A phenylalanine on one helix of nitrogen regulatory protein P-II from Nitrospirota lies in the middle of the site studied here, with acidic residues to one side and basic residues to the other. The binder is a nanobody, and both chains are numbered sequentially, without an antibody numbering scheme. All structures and outcomes come from a structure prediction model, and none has been tested experimentally.

Target sequence: MKMLLVIFRQSLDEDIGELLQELNLKAFTEAPKVLGIGEAGRAADTLQQPGFNSLILSALEDEQARDVIERLTVFRDALSRKQHGAKIPLRVFVLPCEQVI

Starting nanobody: QVQLQESGGGLVQPGGSLRLSCAASGFTSINGPVSWVRQAPGEGREWVSGISWTGTRTDYADSVKGRFTIARDNVKNTLYLLMDSLKSDDTAVYYCAKSRVPFTDIDLRDIESWGQGTQVTVSS

Structure prediction before any mutation:
Amino acid sequence: MKMLLVIFRQSLDEDIGELLQELNLKAFTEAPKVLGIGEAGRAADTLQQPGFNSLILSALEDEQARDVIERLTVFRDALSRKQHGAKIPLRVFVLPCEQVI
Amino acid sequence: QVQLQESGGGLVQPGGSLRLSCAASGFTSINGPVSWVRQAPGEGREWVSGISWTGTRTDYADSVKGRFTIARDNVKNTLYLLMDSLKSDDTAVYYCAKSRVPFTDIDLRDIESWGQGTQVTVSS
Repeated sequence: MKMLLVIFRQSLDEDIGELLQELNLKAFTEAPKVLGIGEAGRAADTLQQPGFNSLILSALEDEQARDVIERLTVFRDALSRKQHGAKIPLRVFVLPCEQVI
Repeated sequence: QVQLQESGGGLVQPGGSLRLSCAASGFTSINGPVSWVRQAPGEGREWVSGISWTGTRTDYADSVKGRFTIARDNVKNTLYLLMDSLKSDDTAVYYCAKSRVPFTDIDLRDIESWGQGTQVTVSS
């Protein structure tokens, strides 16, 4: 079992939301409108403005986690091409986890 | 791979209307964004319209805005293109195309599968 952490700029909320519904991901926790701080001038994304991030947490079986990661990777790559190679403000982390309750 | 089948093409007079349909063949559903793409004789493929999986976002090429309407019925696993006020410029083979990304205005390289196409001919 894996804990999937998806961190992205709030401007991507609709696209990420659509993608999660396509994947039939029904069990997750979202923390919208969170602050993120990077190094000035070195943490710039394609949307170079200060703003809020969104965070999604979901505990998934290994196969489902792999499928979600693949689709998010395709999404990021396609969005980067659409934005002429820009760096997309989307981060995905995977942690081993065990659900005890 | 999903196999897509278009239907509803034909010959119409200018100002006429047609409804195109696209259904998945076999047992698979059309999960994800879908588009209509057309190819006129001697030309490249032109994106026409797209609709998101949930149906809440739609987009249209400028050449068809106000005349064409895209819709989907996820219960019937069917995509539609309602074409009104048809012009000779609309003569083309119309393809149904499924995307791997949630955009309604897709890059053709992001298309996962194509239908076989249906001919629409508008002649006076």

Initially, the binder's CDR2 faces the target's acidic helix, while CDR3 covers target Phe75 and its neighbours. Each step is compared with the baseline, the best design up to that point.

## Step 1: Ile30 to Leu

Binder Ile30, in CDR1, has no stable contact with the target. Replacing it with Leu leaves predicted affinity essentially unchanged, and the baseline keeps Ile. Leu makes no lasting contact either, which probably explains the indifference.

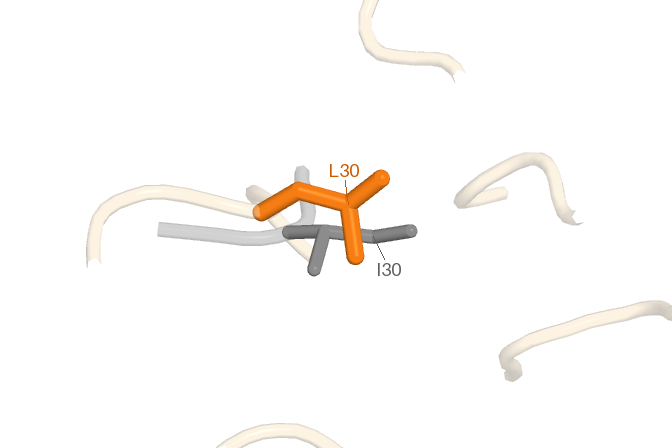
Ile30 to Leu, with the old side chain gray and the new one orange; target residues, blue in other close-ups, are too distant to appear. Throughout, dashed lines are the polar contacts of just the one model drawn; the description keeps to bonds found in a majority of the models.

## Step 2: Trp53 to Arg and Thr54 to Ser

In CDR2, Trp53 rests against target Gln21 and Glu22, while Thr54 touches and hydrogen bonds to target Glu18. With both substitutions, predicted affinity increases greatly, and this design becomes the baseline.

Arg53 keeps the contacts of Trp and adds a salt bridge to target Glu18 and a hydrogen bond to target Gln21. Ser54 retains the hydrogen bond to Glu18, although binder Ser52 loses its own. Binder Asn31 now touches target Glu22 and bonds to its backbone, and binder Lys98 comes near the like-charged target Arg71. A positive charge facing the acidic helix is a plausible cause of the gain, but neither substitution is tested alone.

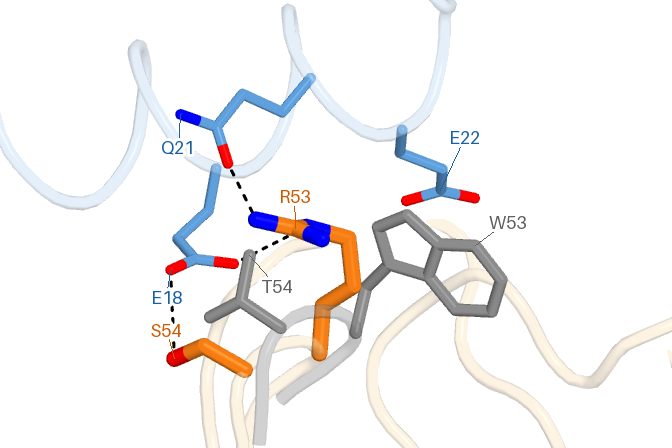
Trp53 to Arg and Thr54 to Ser, with target Glu18, Gln21 and Glu22.

## Step 3: Asn31 to Arg and Val101 to Tyr

Asn31 in CDR1 bonds to the backbone of target Glu22, and Val101 in CDR3 lies against target Val74 and Ala78. The double variant is far less likely to bind, by the model, and is discarded. It cannot be placed reliably on the target. Either larger side chain might crowd the interface.

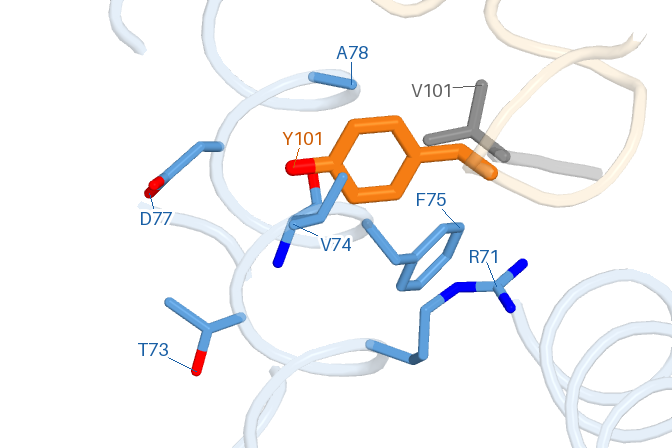
Val101 to Tyr, overlaid on the baseline pose, near target Arg71, Val74, Phe75 and Ala78.

## Step 4: Arg57 to Met and Asp110 to Tyr

Arg57 in CDR2 forms salt bridges with target Glu14 and Asp15, and Asp110 in CDR3 forms one with target Arg81. Predicted affinity decreases sharply when both are replaced, so the baseline stands. No dependable binding arrangement emerges. Removing charge pairs on both sides of the site is the likely cause, though their shares cannot be separated.

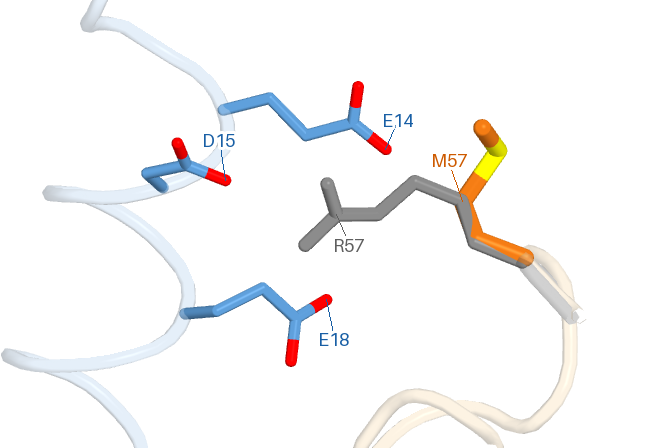
Arg57 to Met, overlaid on the baseline pose, with target Glu14, Asp15 and Glu18.

## Step 5: Phe103 to Trp

Phe103 in CDR3 contacts target Asp15, Phe75, Ala78, Leu79 and Lys82. With Trp here, the nanobody is more likely to bind, by the model, and the substitution joins the baseline.

Trp103 covers the same residues except Asp15, while binder Val101 loses its close contact with target Val74 and Ala78. The larger ring probably fills this mostly nonpolar patch more completely.

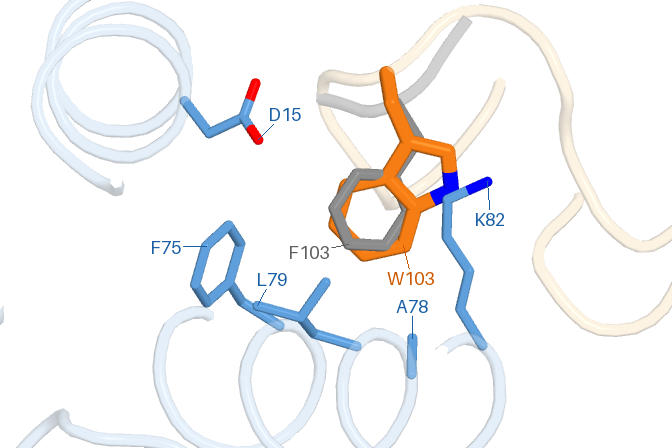
Phe103 to Trp, with target Asp15, Phe75, Ala78, Leu79 and Lys82.

## Step 6: Pro102 to Thr

Pro102 in CDR3 sits against target Asp15 and Phe75. Thr brings a large decrease in predicted affinity and is not kept. The model is unsure where this variant sits. Proline restricts the backbone and offers a nonpolar ring, so it may both shape the loop and suit the target's phenylalanine.

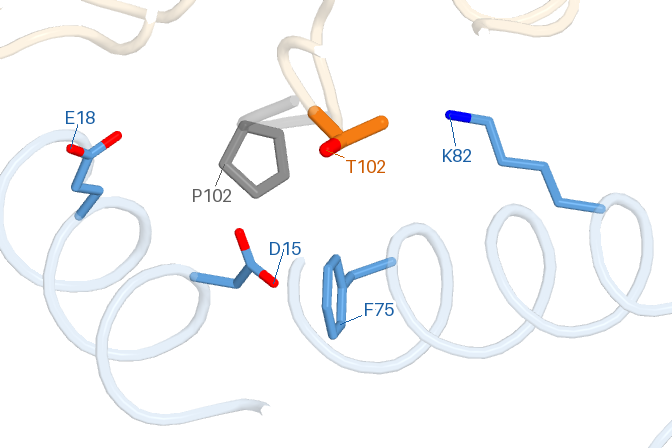
Pro102 to Thr, with target Asp15, Glu18, Phe75 and Lys82.

## Step 7: Trp103 to Leu

Binder Trp103 lies across target Phe75, Ala78, Leu79 and Lys82. Predicted affinity decreases with Leu, and Trp stays.

Leu103 keeps the other contacts but no longer reaches Lys82. Binder Val101 returns to target Val74 and Ala78, and binder Arg109 meets target Arg81, without making up the loss. Together with step 5, this suggests that the patch favors a broad aromatic surface.

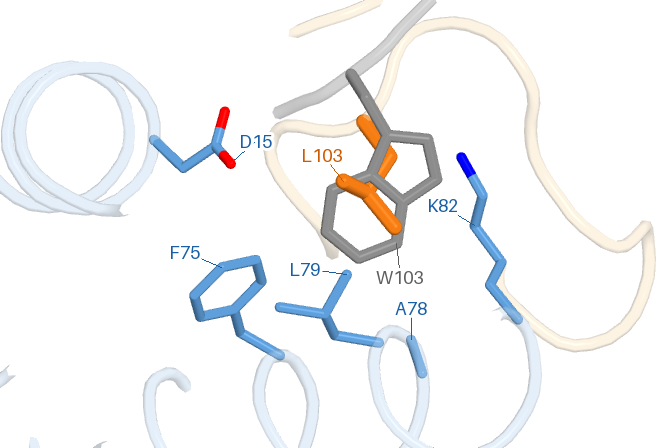
Trp103 to Leu, with target Asp15, Phe75, Ala78, Leu79 and Lys82.

## Step 8: Asp110 to Asn

Binder Asp110 pairs with target Arg81, and Asn is its neutral counterpart. By the model, the variant is much less likely to bind, so Asp remains.

Asn110 still hydrogen bonds to Arg81, and binder Asp107 takes up a salt bridge with it. Across the site, CDR2 loses contacts with target Glu14 and Glu18. A negative charge at position 110 may therefore help to seat the whole nanobody.

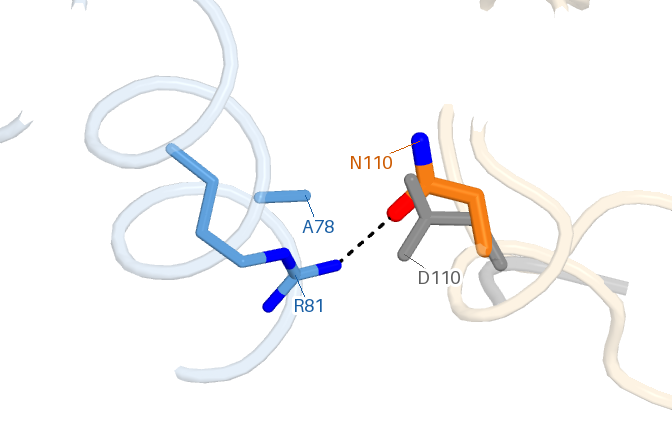
Asp110 to Asn, with target Ala78 and Arg81.

## Step 9: Arg57 to Gln

Binder Arg57 leans on target Glu14 and pairs with both it and Asp15. Changing it to Gln decreases predicted affinity, and the baseline is retained. Gln57 finds no stable partner, binder Ser54 loses its bond to target Glu18, and binder Arg53 loses contact with target Glu22. A shorter, neutral side chain apparently cannot replace the salt bridges.

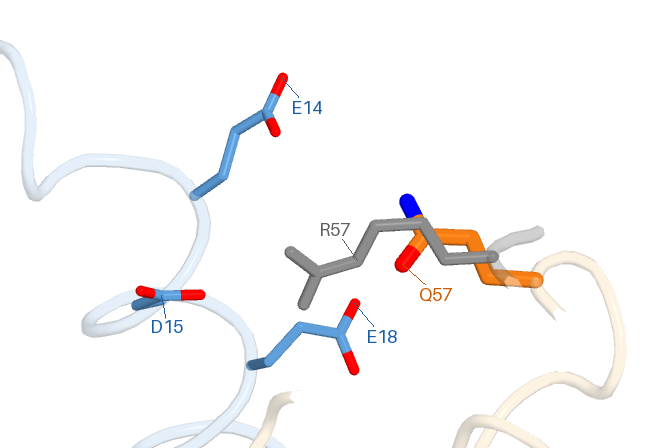
Arg57 to Gln, with target Glu14, Asp15 and Glu18.

## Step 10: Arg100 to Tyr

Arg100 in CDR3 touches target Val74 and hydrogen bonds through its backbone to target Arg71. The Tyr variant is far less likely to bind, by the model, and is set aside. No trustworthy pose is available to explain this, but a rigid ring may fit poorly where a flexible chain lies.

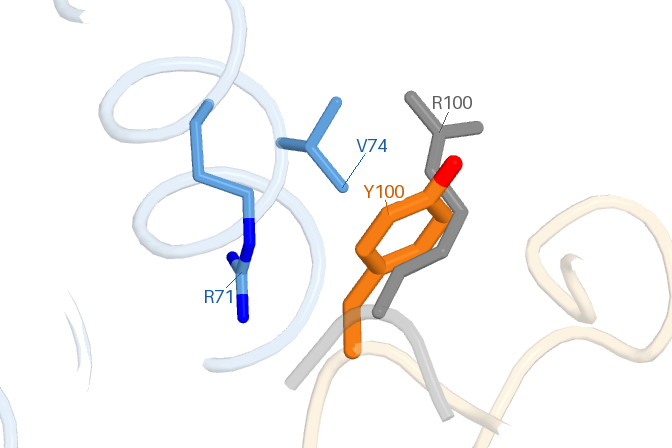
Arg100 to Tyr, with target Arg71 and Val74.

## Step 11: Arg57 to Ile and Asp110 to Phe

Hydrophobic residues replace binder Arg57, which pairs with target Glu14 and Asp15, and binder Asp110, which pairs with target Arg81. Predicted affinity decreases steeply, and neither is adopted. As in step 4, the model settles on no clear complex, plausibly because these charged target residues lose their partners.

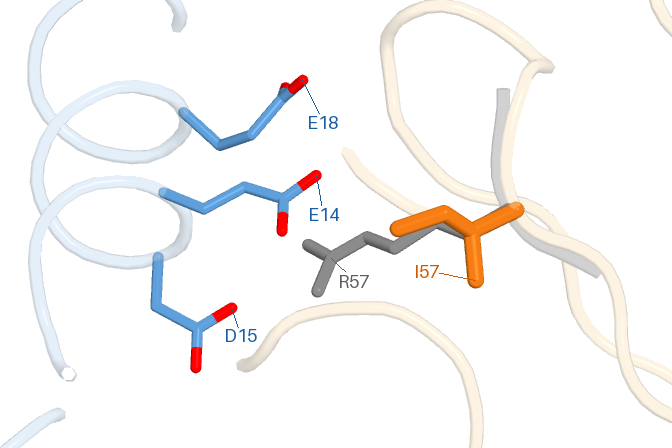
Arg57 to Ile, overlaid on the baseline pose, with target Glu14, Asp15 and Glu18.

## Step 12: Arg57 to Tyr

Here a polar aromatic residue replaces binder Arg57, the partner of target Glu14 and Asp15. The result is a large decrease in predicted affinity, and Arg stays.

Tyr57 makes only a hydrogen bond to Glu14. Binder Arg53 and Ser54 lose contacts with target Glu18, and a new salt bridge from binder Glu112 to target Arg71 does not compensate. Every replacement tried at position 57 removes the positive charge, which is probably their shared defect.

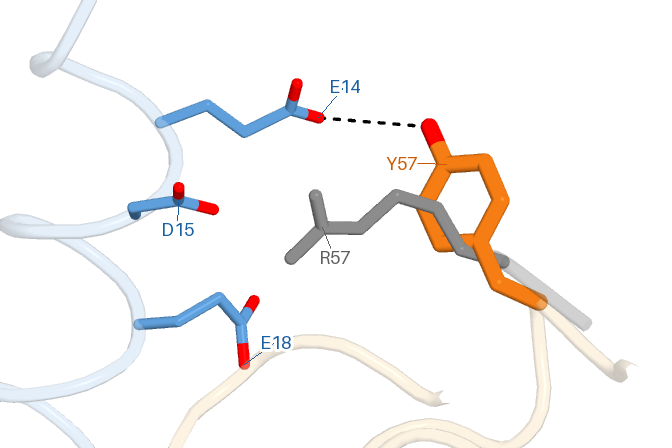
Arg57 to Tyr, with target Glu14, Asp15 and Glu18.

## Step 13: Val101 to Trp

In the baseline, binder Val101 only grazes target Ala78. Trp makes the nanobody much less likely to bind, by the model, and is rejected. Its placement on the target is uncertain, as with the Tyr101 variant in step 3. Despite its light contact, this position seems to lack room for a large ring.

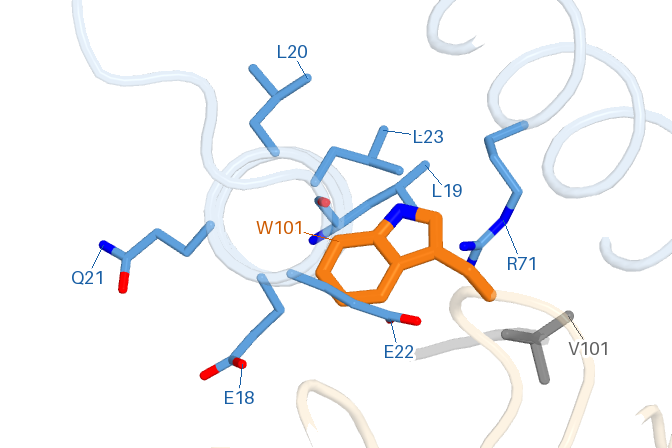
Val101 to Trp, overlaid on the baseline pose, near target Glu18, Leu19, Glu22 and Arg71.

## Step 14: Pro33 to Tyr

Pro33 in CDR1 makes marginal contact with target Glu22. With Tyr, predicted affinity decreases greatly, leaving the baseline as it is. Tyr33 has equally little contact with Glu22, and binder Arg53 no longer lies against target Glu18. These small changes hardly explain the loss, though the added bulk may disturb neighbouring loops.

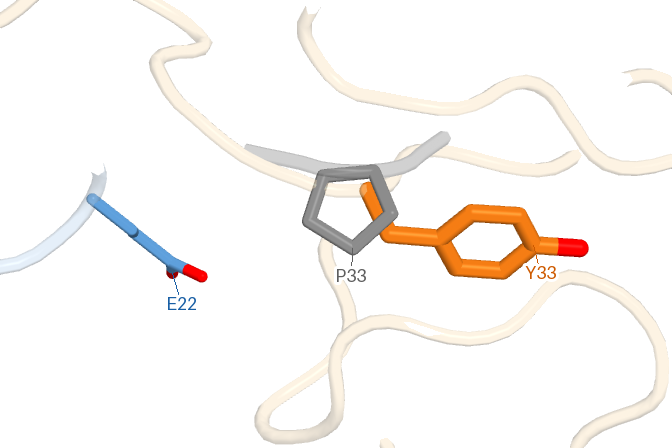
Pro33 to Tyr, with target Glu22.

## Step 15: Pro102 to Thr and Trp103 to Leu

Binder Pro102 touches target Asp15 and Phe75, and binder Trp103 spans target Phe75, Ala78, Leu79 and Lys82. Replacing both gives a design far less likely to bind, by the model, and it is dropped.

Thr102 shifts to target Glu18, Leu19 and Glu22, hydrogen bonding to the last, while Leu103 misses Lys82. Binder Val101 regains its nonpolar contacts, but binder Lys98 loses a salt bridge to Glu22. The loop appears to rearrange without recovering what each substitution costs alone.

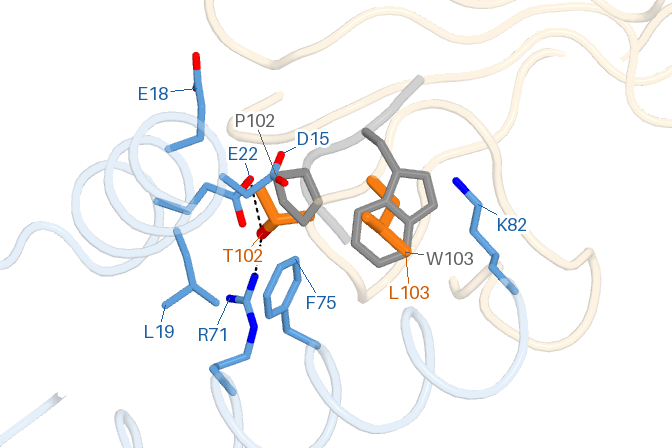
Pro102 to Thr and Trp103 to Leu, with target residues including Glu18, Leu19, Glu22, Phe75 and Lys82.

## Step 16: Arg100 to Ser

Binder Arg100 contacts target Val74 and, through its backbone, target Arg71. Predicted affinity decreases sharply with Ser, so Arg is kept. The backbone hydrogen bond survives, but the Val74 contact disappears, as does the bond from binder Ser54 to target Glu18. Since Tyr also fares poorly, arginine's flexible length or its charge probably matters.

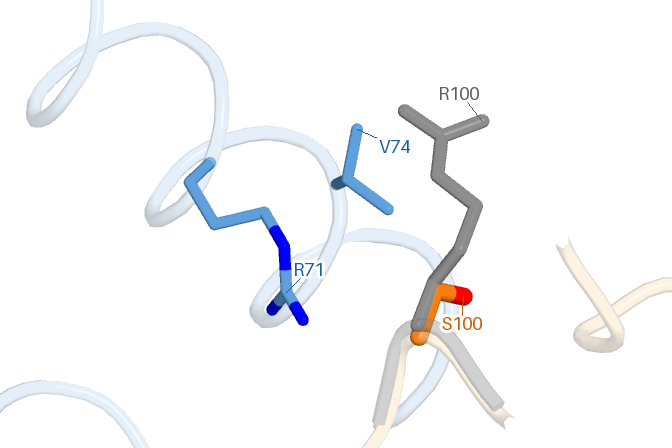
Arg100 to Ser, with target Arg71 and Val74.

## Step 17: Pro33 to Ala

Binder Pro33, which just brushes target Glu22, is replaced with Ala. Predicted affinity increases, and the substitution enters the baseline. Ala33 has no persistent target contact, so the contacts do not explain the gain. Given the result with Tyr, a small residue may let the nearby loops settle more favorably.

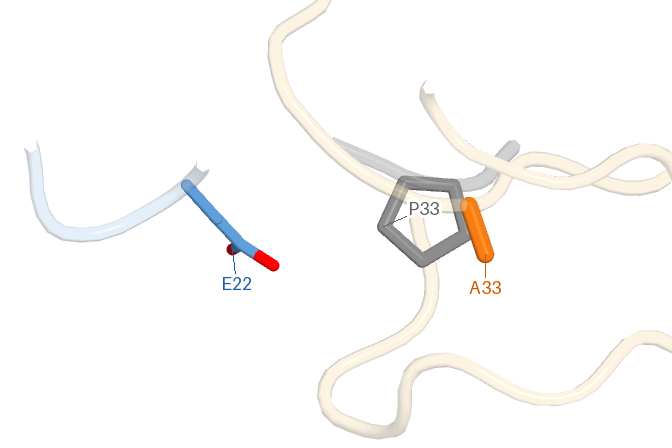
Pro33 to Ala, with target Glu22.

## The resulting design

The best design carries Pro33 to Ala, Trp53 to Arg, Thr54 to Ser and Phe103 to Trp. By the model, it is far more likely to bind than the starting nanobody, and its interface is predicted with moderate confidence.

Final nanobody: QVQLQESGGGLVQPGGSLRLSCAASGFTSINGAVSWVRQAPGEGREWVSGISRSGTRTDYADSVKGRFTIARDNVKNTLYLLMDSLKSDDTAVYYCAKSRVPWTDIDLRDIESWGQGTQVTVSS

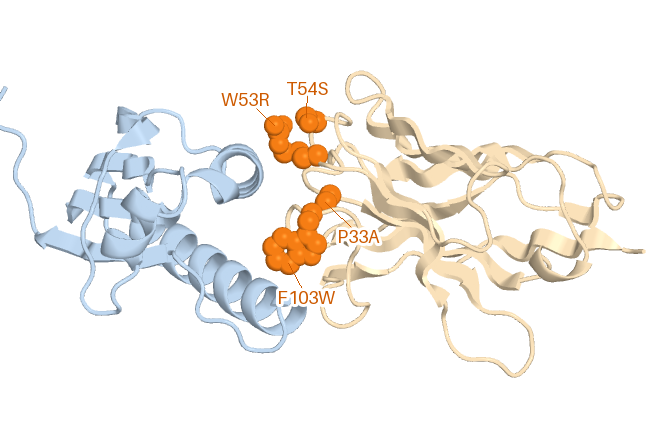
The final complex, with the target pale blue, the binder pale orange and the side chains that differ from the start as orange spheres.

## What the target favors

The predictions favor a nonpolar centre flanked by complementary charges. At the centre, binder Pro102 and a large aromatic residue at 103, preferably Trp, cover target Phe75 and its neighbours. On the acidic helix, binder Arg57 pairs with target Glu14 and Asp15, while binder Arg53 and Ser54, favored as a pair, engage target Glu18. On the basic side, binder Asp110 supplies a negative charge for target Arg81. The predictions also favor keeping binder Arg100 against target Val74, with compact side chains at binder positions 33 and 101.

The changes to avoid in the binder, according to the model, are neutralizing position 57 or 110, placing large rings at 33, 100 or 101, shortening 100 or 103, and exchanging Pro102 for Thr.